The target is the mRNA-degrading endonuclease toxin of a MazEF toxin-antitoxin module from Streptosporangiaceae.

Target sequence: MSPGDVWIVKHPVYGSEQVVLLSGALYNRQARVVFAAPVRTLVDSQGYSVPLSRGGYAAIDSMRMLAREDLIEQAGRLEEMDVTQIKIVLSVIFDLDID

Starting nanobody, numbered sequentially along the chain: QVQLVESGGGPVEAGGSLRLSCAASGRISKNIVLAWFRQAPGKEREFLSVLYHRNGINSIADSVKGRFTMSRDPAKITVYLQMNGLKPEDTAVYYCAAKDLSGLPGVYSEEDYDDWGQGTQVTVSS

Predicted starting complex, target first:
Amino acid sequence: MSPGDVWIVKHPVYGSEQVVLLSGALYNRQARVVFAAPVRTLVDSQGYSVPLSRGGYAAIDSMRMLAREDLIEQAGRLEEMDVTQIKIVLSVIFDLDID
Amino acid sequence: QVQLVESGGGPVEAGGSLRLSCAASGRISKNIVLAWFRQAPGKEREFLSVLYHRNGINSIADSVKGRFTMSRDPAKITVYLQMNGLKPEDTAVYYCAAKDLSGLPGVYSEEDYDDWGQGTQVTVSS
């Protein structure tokens, strides 16, 4: 499980949803929860959403923790350009290079 | 509000190399994103590369991956495009573009960028 992997996961309202994993592979291997952003068909113009080459948007600022048992099946993986844009957005959201 | 000045273009023989520079000045955001585009005669602007200046995370278009690389000077707001193995098909005007990522996060389209340089001509002869 790596950042950029796309999964079908359990959702309390919709039954299931598509997400993209954000957390790193080493973290995911040992953690009880993973961090993921929902994949959506409509963009929130006020949010931090990344348009995906495969279609839809990754809503990065709607990321959430998911228990490992909520991951149903892997539905693919993002192109590397999409993963790079996600990393840029994460860097902005978390202020990762302190100045 | 951001001024961008490209340099380093010119004529080059096929197989040769060039390094383009883009210096940014003016009202610079800490979250500035810089990109290279090019436009060949009669064609639309083509995305080449993008770099988030604060930490150097970057991406390069598949069409030039392995030949072109983007980098930055961490001490100042300057980015570079190193172009190796140049082909006549690389003949174009090369543009630097900038945006502040505090708002809209798209970085791969011409429409995502607010500020543009004048461009620098690269001409690759066979």

Every structure and every effect on binding described here comes from computation, and none has been measured.

Round 1 makes two edits to the binder, R to E at position 54 in CDR2 and S to M at position 102 in CDR3. R54 lies against the target's D95 and D97, forming a salt bridge with D95, while the S102 backbone hydrogen-bonds to target Y48. The pair scores below the starting design, which remains the parent. The variant cannot be placed reliably on the target. Repulsion between glutamate and the aspartates is a plausible cause, though the methionine may contribute.

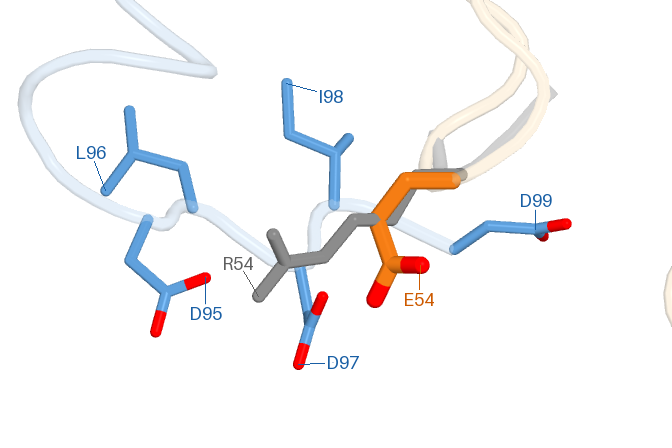
R to E at binder position 54 near target D95, L96, D97, I98 and D99, with the old side chain gray, the new one orange and the target's residues blue. Throughout, dashed lines are the polar contacts of just the one model drawn; the discussion ignores those that don't recur across predictions.

Round 2 changes K to H at position 30 in CDR1, where the lysine has no consistent contact with the target. The predicted effect is neutral, and the parent stays. The histidine only grazes target D95, probably too lightly to matter.

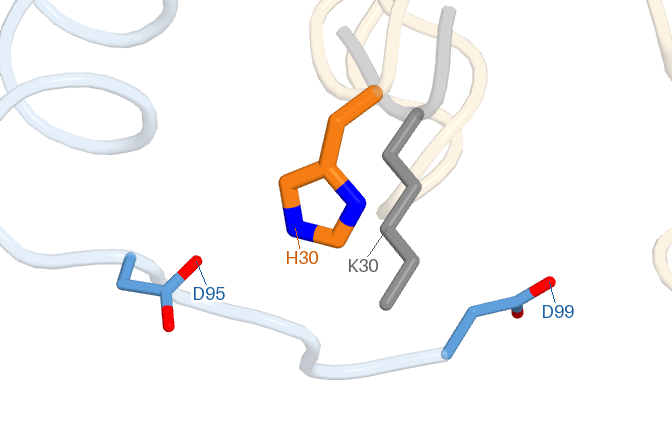
K to H at binder position 30, with target D95 and D99.

Round 3 tries Y to H at position 52, a CDR2 residue resting on I88, S91 and V92 of a target helix. This edit is expected to hurt and is dropped. No dependable binding geometry emerges, but a smaller, more polar ring would likely cover the hydrophobic I88 and V92 less well.

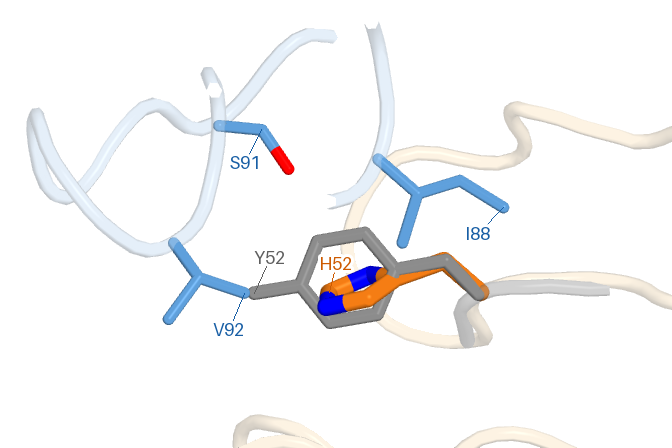
Y to H at binder position 52, beside target I88, S91 and V92.

Round 4 combines Y to G at position 52 with N to R at position 55. Y52 covers target I88, S91 and V92, and N55 hydrogen-bonds to target S91 while touching D97. The predicted effect is negative, so neither edit is kept. The modelled complex is too uncertain to read. Glycine removes the side chain over the hydrophobic patch and arginine may be too long for the serine hydrogen bond, so either could be responsible.

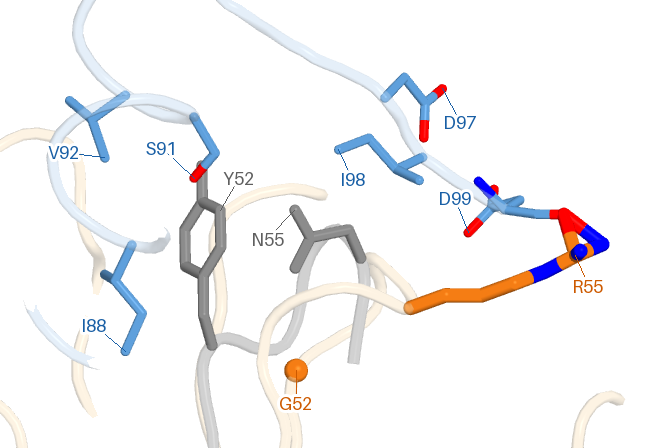
Y to G at binder position 52 and N to R at position 55, with target I88, S91, V92 and D97 to D99.

Round 5 changes I to D at position 57 in CDR2, where the isoleucine leans on target K87 and I88. The design scores below the parent and is set aside, with no trustworthy placement on the target. Although aspartate could in principle pair with the lysine, the result suggests that nonpolar contact with I88 and the lysine's carbon chain is worth more.

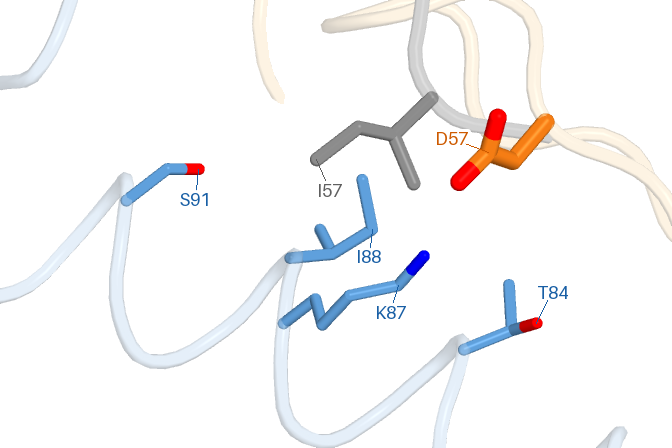
I to D at binder position 57, facing target T84, K87, I88 and S91.

In round 6 the edit is N to V at position 31, a CDR1 residue touching target V92. It scores about level with the parent, and N31 stays. Valine keeps that contact, while binder R54 no longer lies against target D95. A more hydrophobic side chain seems to bring no net benefit here.

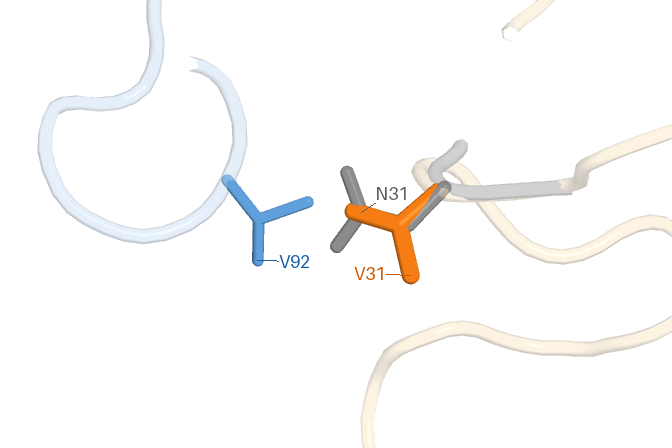
N to V at binder position 31, next to target V92.

Round 7 makes the edit P to S at position 105 in CDR3. The proline sits against target Y48, S49 and V89, and its backbone hydrogen-bonds to target Q85. The predicted effect is positive, and this design becomes the parent. Serine keeps the bond to Q85 and trades the ring's contacts for a hydrogen bond to the backbone of target S49. That bond, or a loop freed from proline's constraint, may explain the gain.

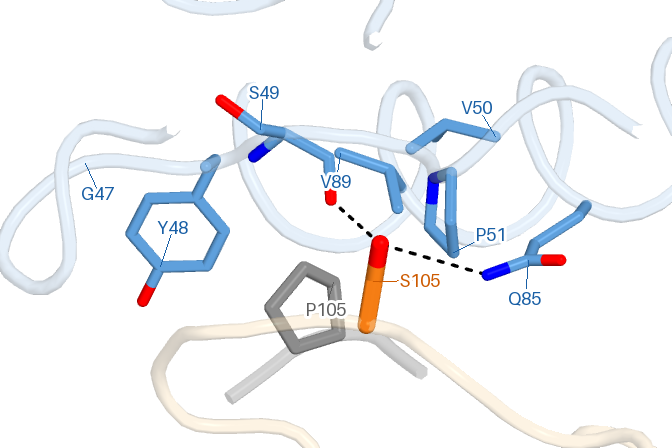
P to S at binder position 105, among target G47 to P51, Q85 and V89.

Round 8 tries R to Y at position 54. In the current parent, the arginine forms salt bridges with target D95 and D97 and hydrogen-bonds to the D95 backbone. The edit is expected to hurt, so R54 stays. The variant has no well-defined bound position, but this single edit points to the value of arginine, probably because a neutral ring cannot complement the acidic loop.

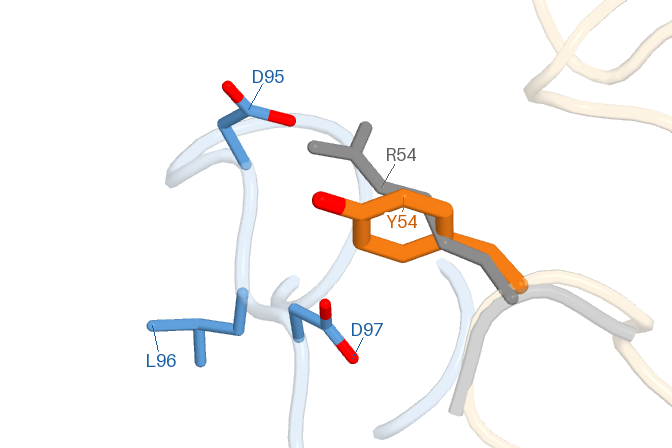
R to Y at binder position 54, with target D95, L96 and D97.

Round 9 changes N to Y at position 55, where the asparagine hydrogen-bonds to target S91 and touches D97 and I98. The result scores far below the parent and is discarded. Its contacts cannot be modelled with confidence. A bulky ring may not fit where the short amide makes its hydrogen bond.

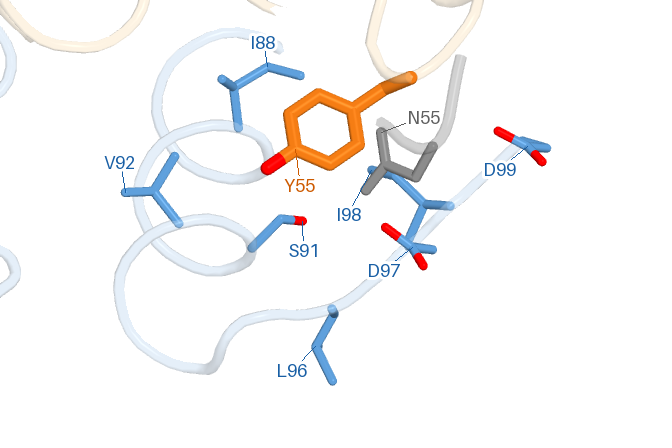
N to Y at binder position 55, near target I88, S91, V92 and L96 to D99.

Round 10 pairs Y to L at position 52 with L to Y at position 101 in CDR3. Both old residues meet the target helix, Y52 at I88, S91 and V92, and L101 at I88, V89 and V92. Together the edits are expected to help, and both enter the parent. L52 touches target I88, and Y101 touches I88 and V89. Binder R54 gains a hydrogen bond to the backbone of target L96, while binder R54, I57 and Y108 lose close packing with target D97, I88 and Q85, respectively. Moving the aromatic ring from CDR2 to CDR3 may fit the helix better, but the contacts do not clearly explain the gain, and neither edit can be credited alone.

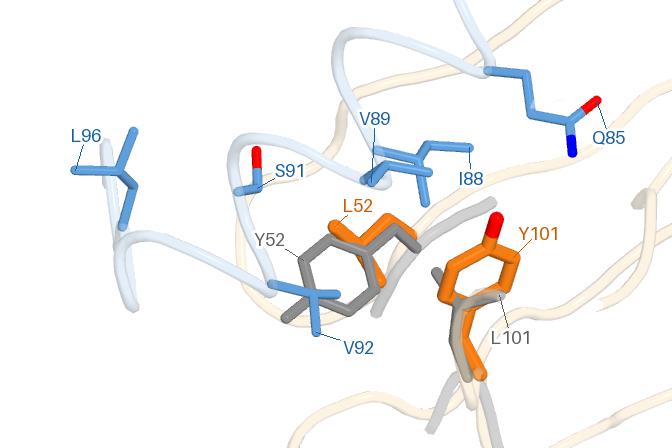
Y to L at binder position 52 and L to Y at position 101, with target Q85, I88, V89, S91, V92 and L96.

Round 11 tests I to Y at position 57, where the isoleucine now touches only target K87. The predicted effect is negative, and I57 is retained. The tyrosine spreads over target T84, K87 and I88, and binder L104 reaches target V43, but R54 loses its hydrogen bond to the target's D95 backbone. The larger ring may shift CDR2 at a cost that the added contact does not repay.

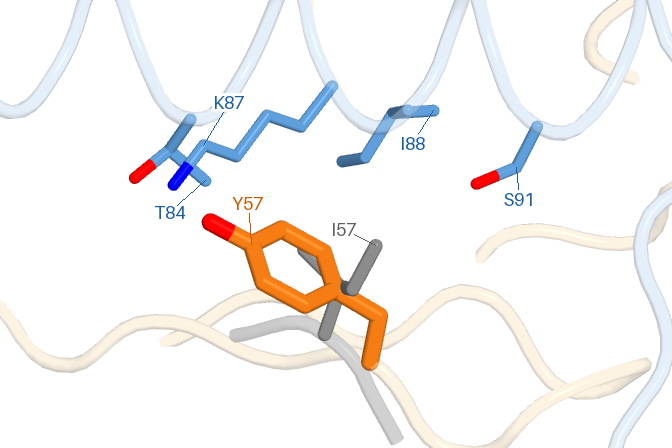
I to Y at binder position 57, beside target T84, K87, I88 and S91.

Round 12 makes two CDR3 edits, L to F at position 104 and V to I at position 107. L104 touches target G47, and V107 touches target Q85. The design scores above the parent and replaces it. F104 lies across target V43, S45 and S49 and forms a main-chain hydrogen bond with G47, while I107 stays on Q85. Binder Y101 gains a hydrogen bond to target Q85, I57 regains target I88, and the backbone bond to target Y48 passes from S102 to G103. The phenyl ring's broader contact is a likely contributor, although the isoleucine may share the credit.

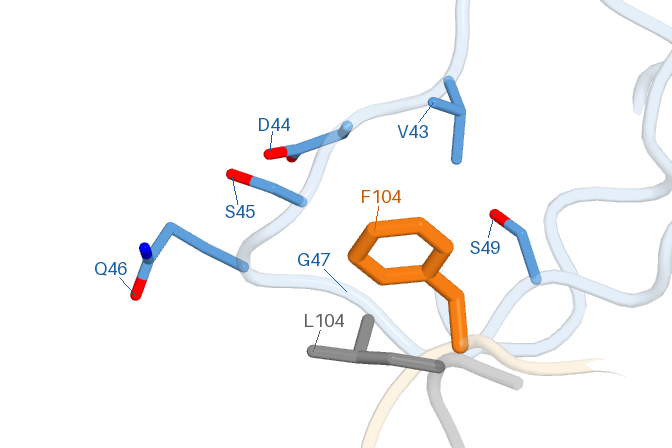
L to F at binder position 104, with target V43 to G47 and S49.

Round 13 brings F to Y at position 104 and Y to W at position 108. F104 covers target V43, S45 and S49, and Y108 rests on target M81 and hydrogen-bonds to its backbone. The pair is expected to make little difference and is not adopted. Y104 keeps the main-chain bond with target G47 and lies on the target's S49, P51 and Y57. W108 still touches M81 but hydrogen-bonds to target Q85 instead. Both sites appear to tolerate another aromatic residue, unless opposing effects cancel.

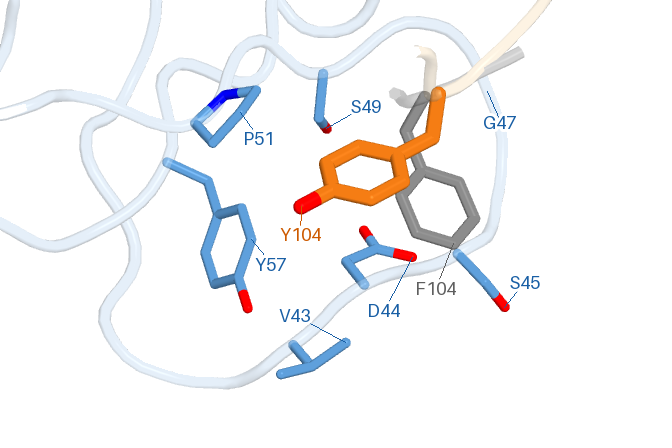
F to Y at binder position 104, near target V43 to S45, G47, S49, P51 and Y57.

Round 14 combines F to L at position 104 with I to L at position 107. F104 has the same contacts with target V43, S45, G47 and S49, and I107 meets target Q85. This variant scores below the parent, which stands. L104 touches the target's V43, S49 and Y57 and L107 remains on Q85, but the backbone bonds from position 104 to target G47 and from G103 to target Y48 disappear. An aromatic ring may help hold the loop in register, though the edit at 107 could also matter.

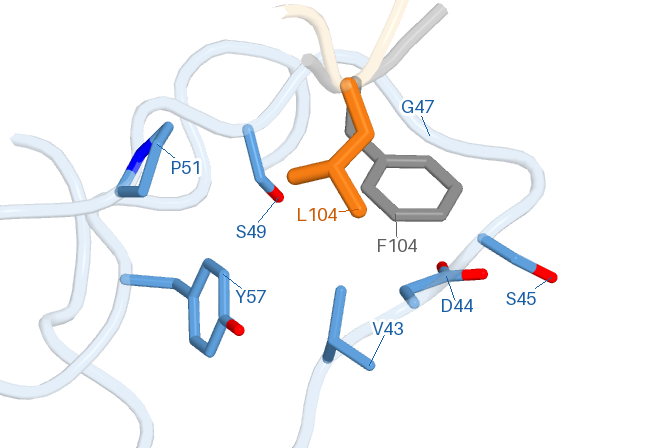
F to L at binder position 104, near target V43 to S45, G47, S49, P51 and Y57.

Round 15 changes R to H at position 54 and G to Y at position 106. R54 forms salt bridges with target D95 and D97 and hydrogen-bonds to the D95 and L96 backbone, whereas G106 just brushes target Q85. The predicted effect is negative, and both edits are dropped. H54 retains only the bond to L96, and Y106 contacts target P51. Losing the salt bridges is the likely cost, consistent with the other replacements of R54.

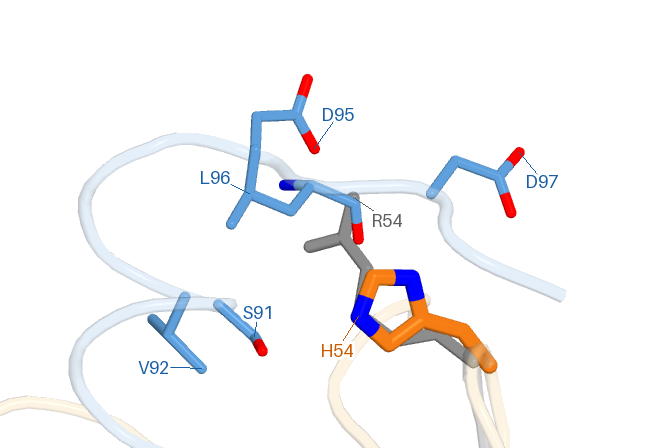
R to H at binder position 54, with target S91, V92, D95, L96 and D97.

Round 16 tries I to H at position 57 with Y to Q at position 108. I57 lies against target K87 and I88, and Y108 touches target M81 and bonds to its backbone. These edits are expected to hurt, leaving the parent unchanged. H57 keeps only K87, and Q108 touches M81 without the hydrogen bond. Binder S59 and I107 also reach M81, but G103 loses its bond to target Y48. Reduced nonpolar cover of the helix and the lost hydrogen bonds may both contribute.

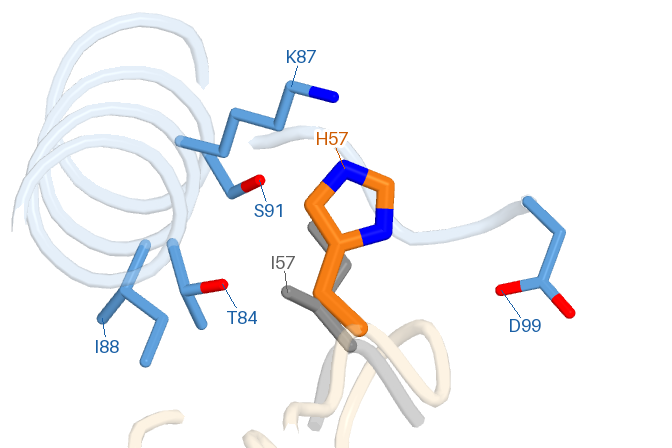
I to H at binder position 57, with target T84, K87, I88, S91 and D99.

In round 17 the edit is G to E at position 106, where the glycine makes only glancing contact with target Q85. It scores above the parent and is carried forward. The glutamate merely skims target P51 and Q85, so direct contacts do not account for the improvement. An effect on loop shape or overall charge is possible.

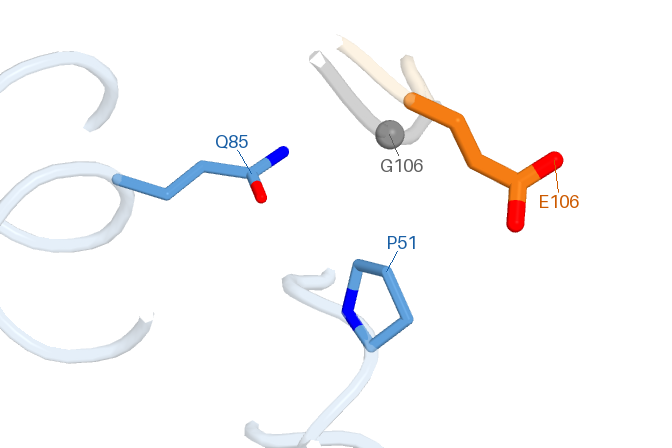
G to E at binder position 106, beside target P51 and Q85.

Round 18 changes L to V at position 52, where the leucine rests on target I88. The predicted effect is strongly negative, and L52 stays. Valine still touches I88, but in CDR3 the hydrogen bonds from Y101 to target Q85 and from G103 to target Y48 are lost. The shorter, beta-branched side chain may alter how the binder sits on the helix, with consequences beyond its own contact.

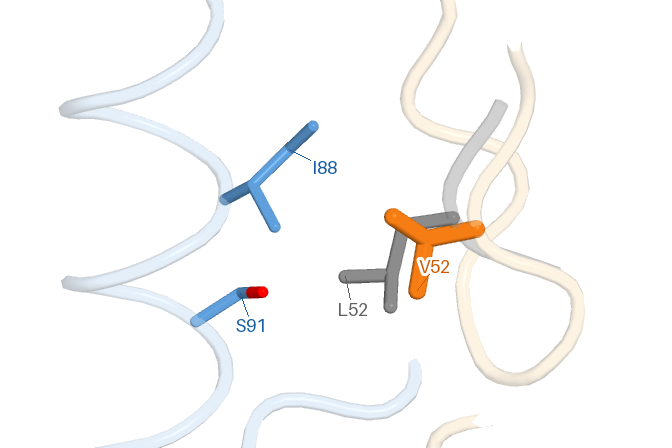
L to V at binder position 52, with target I88 and S91.

The best design is the one from round 17, which scores far above the start and has a confidently predicted interface. Its new residues are L52, Y101, F104, S105, E106 and I107.

Final sequence: QVQLVESGGGPVEAGGSLRLSCAASGRISKNIVLAWFRQAPGKEREFLSVLLHRNGINSIADSVKGRFTMSRDPAKITVYLQMNGLKPEDTAVYYCAAKDYSGFSEIYSEEDYDDWGQGTQVTVSS

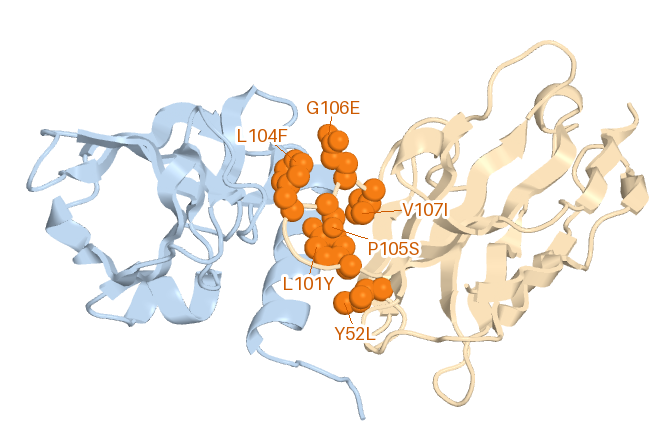
The whole final complex, with the target pale blue, the binder pale orange and the side chains that differ from the start as orange spheres.

The predictions favor a binder that covers the target helix around Q85, I88 and V89 and holds the loops on either side. In CDR2, they favor arginine at 54 against target D95 and D97, a compact asparagine at 55 for target S91, and the aliphatic isoleucine at 57 beside target K87. Positions 52 and 101 do best with substantial hydrophobic side chains over target I88, and leucine at 52 with tyrosine at 101 is the preferred pairing.

Further along CDR3, the models favor an aromatic ring at 104 on the target surface around V43 and S49, with backbone hydrogen bonds to target G47 and Y48. They prefer serine to proline at 105 and, for unclear reasons, glutamate to glycine at 106. Isoleucine at 107 against target Q85 and an aromatic residue at 108 against target M81 are supported only by paired edits. In the final model, binder K30 and K65 form salt bridges with target D95 and E80, and binder N31, F47 and S59 touch target V92, M81 and T84, respectively. Of these, positions 30 and 31 each tolerate the one edit tried, and the rest are untested.

The predictions argue against giving up the arginine at 54, placing a bulky residue at 55, putting a charged, polar or aromatic residue at 57, or using a small or polar one at 52. They also caution against judging an edit by its own contacts, since a side chain can keep or extend them while hydrogen bonds elsewhere in the interface are lost.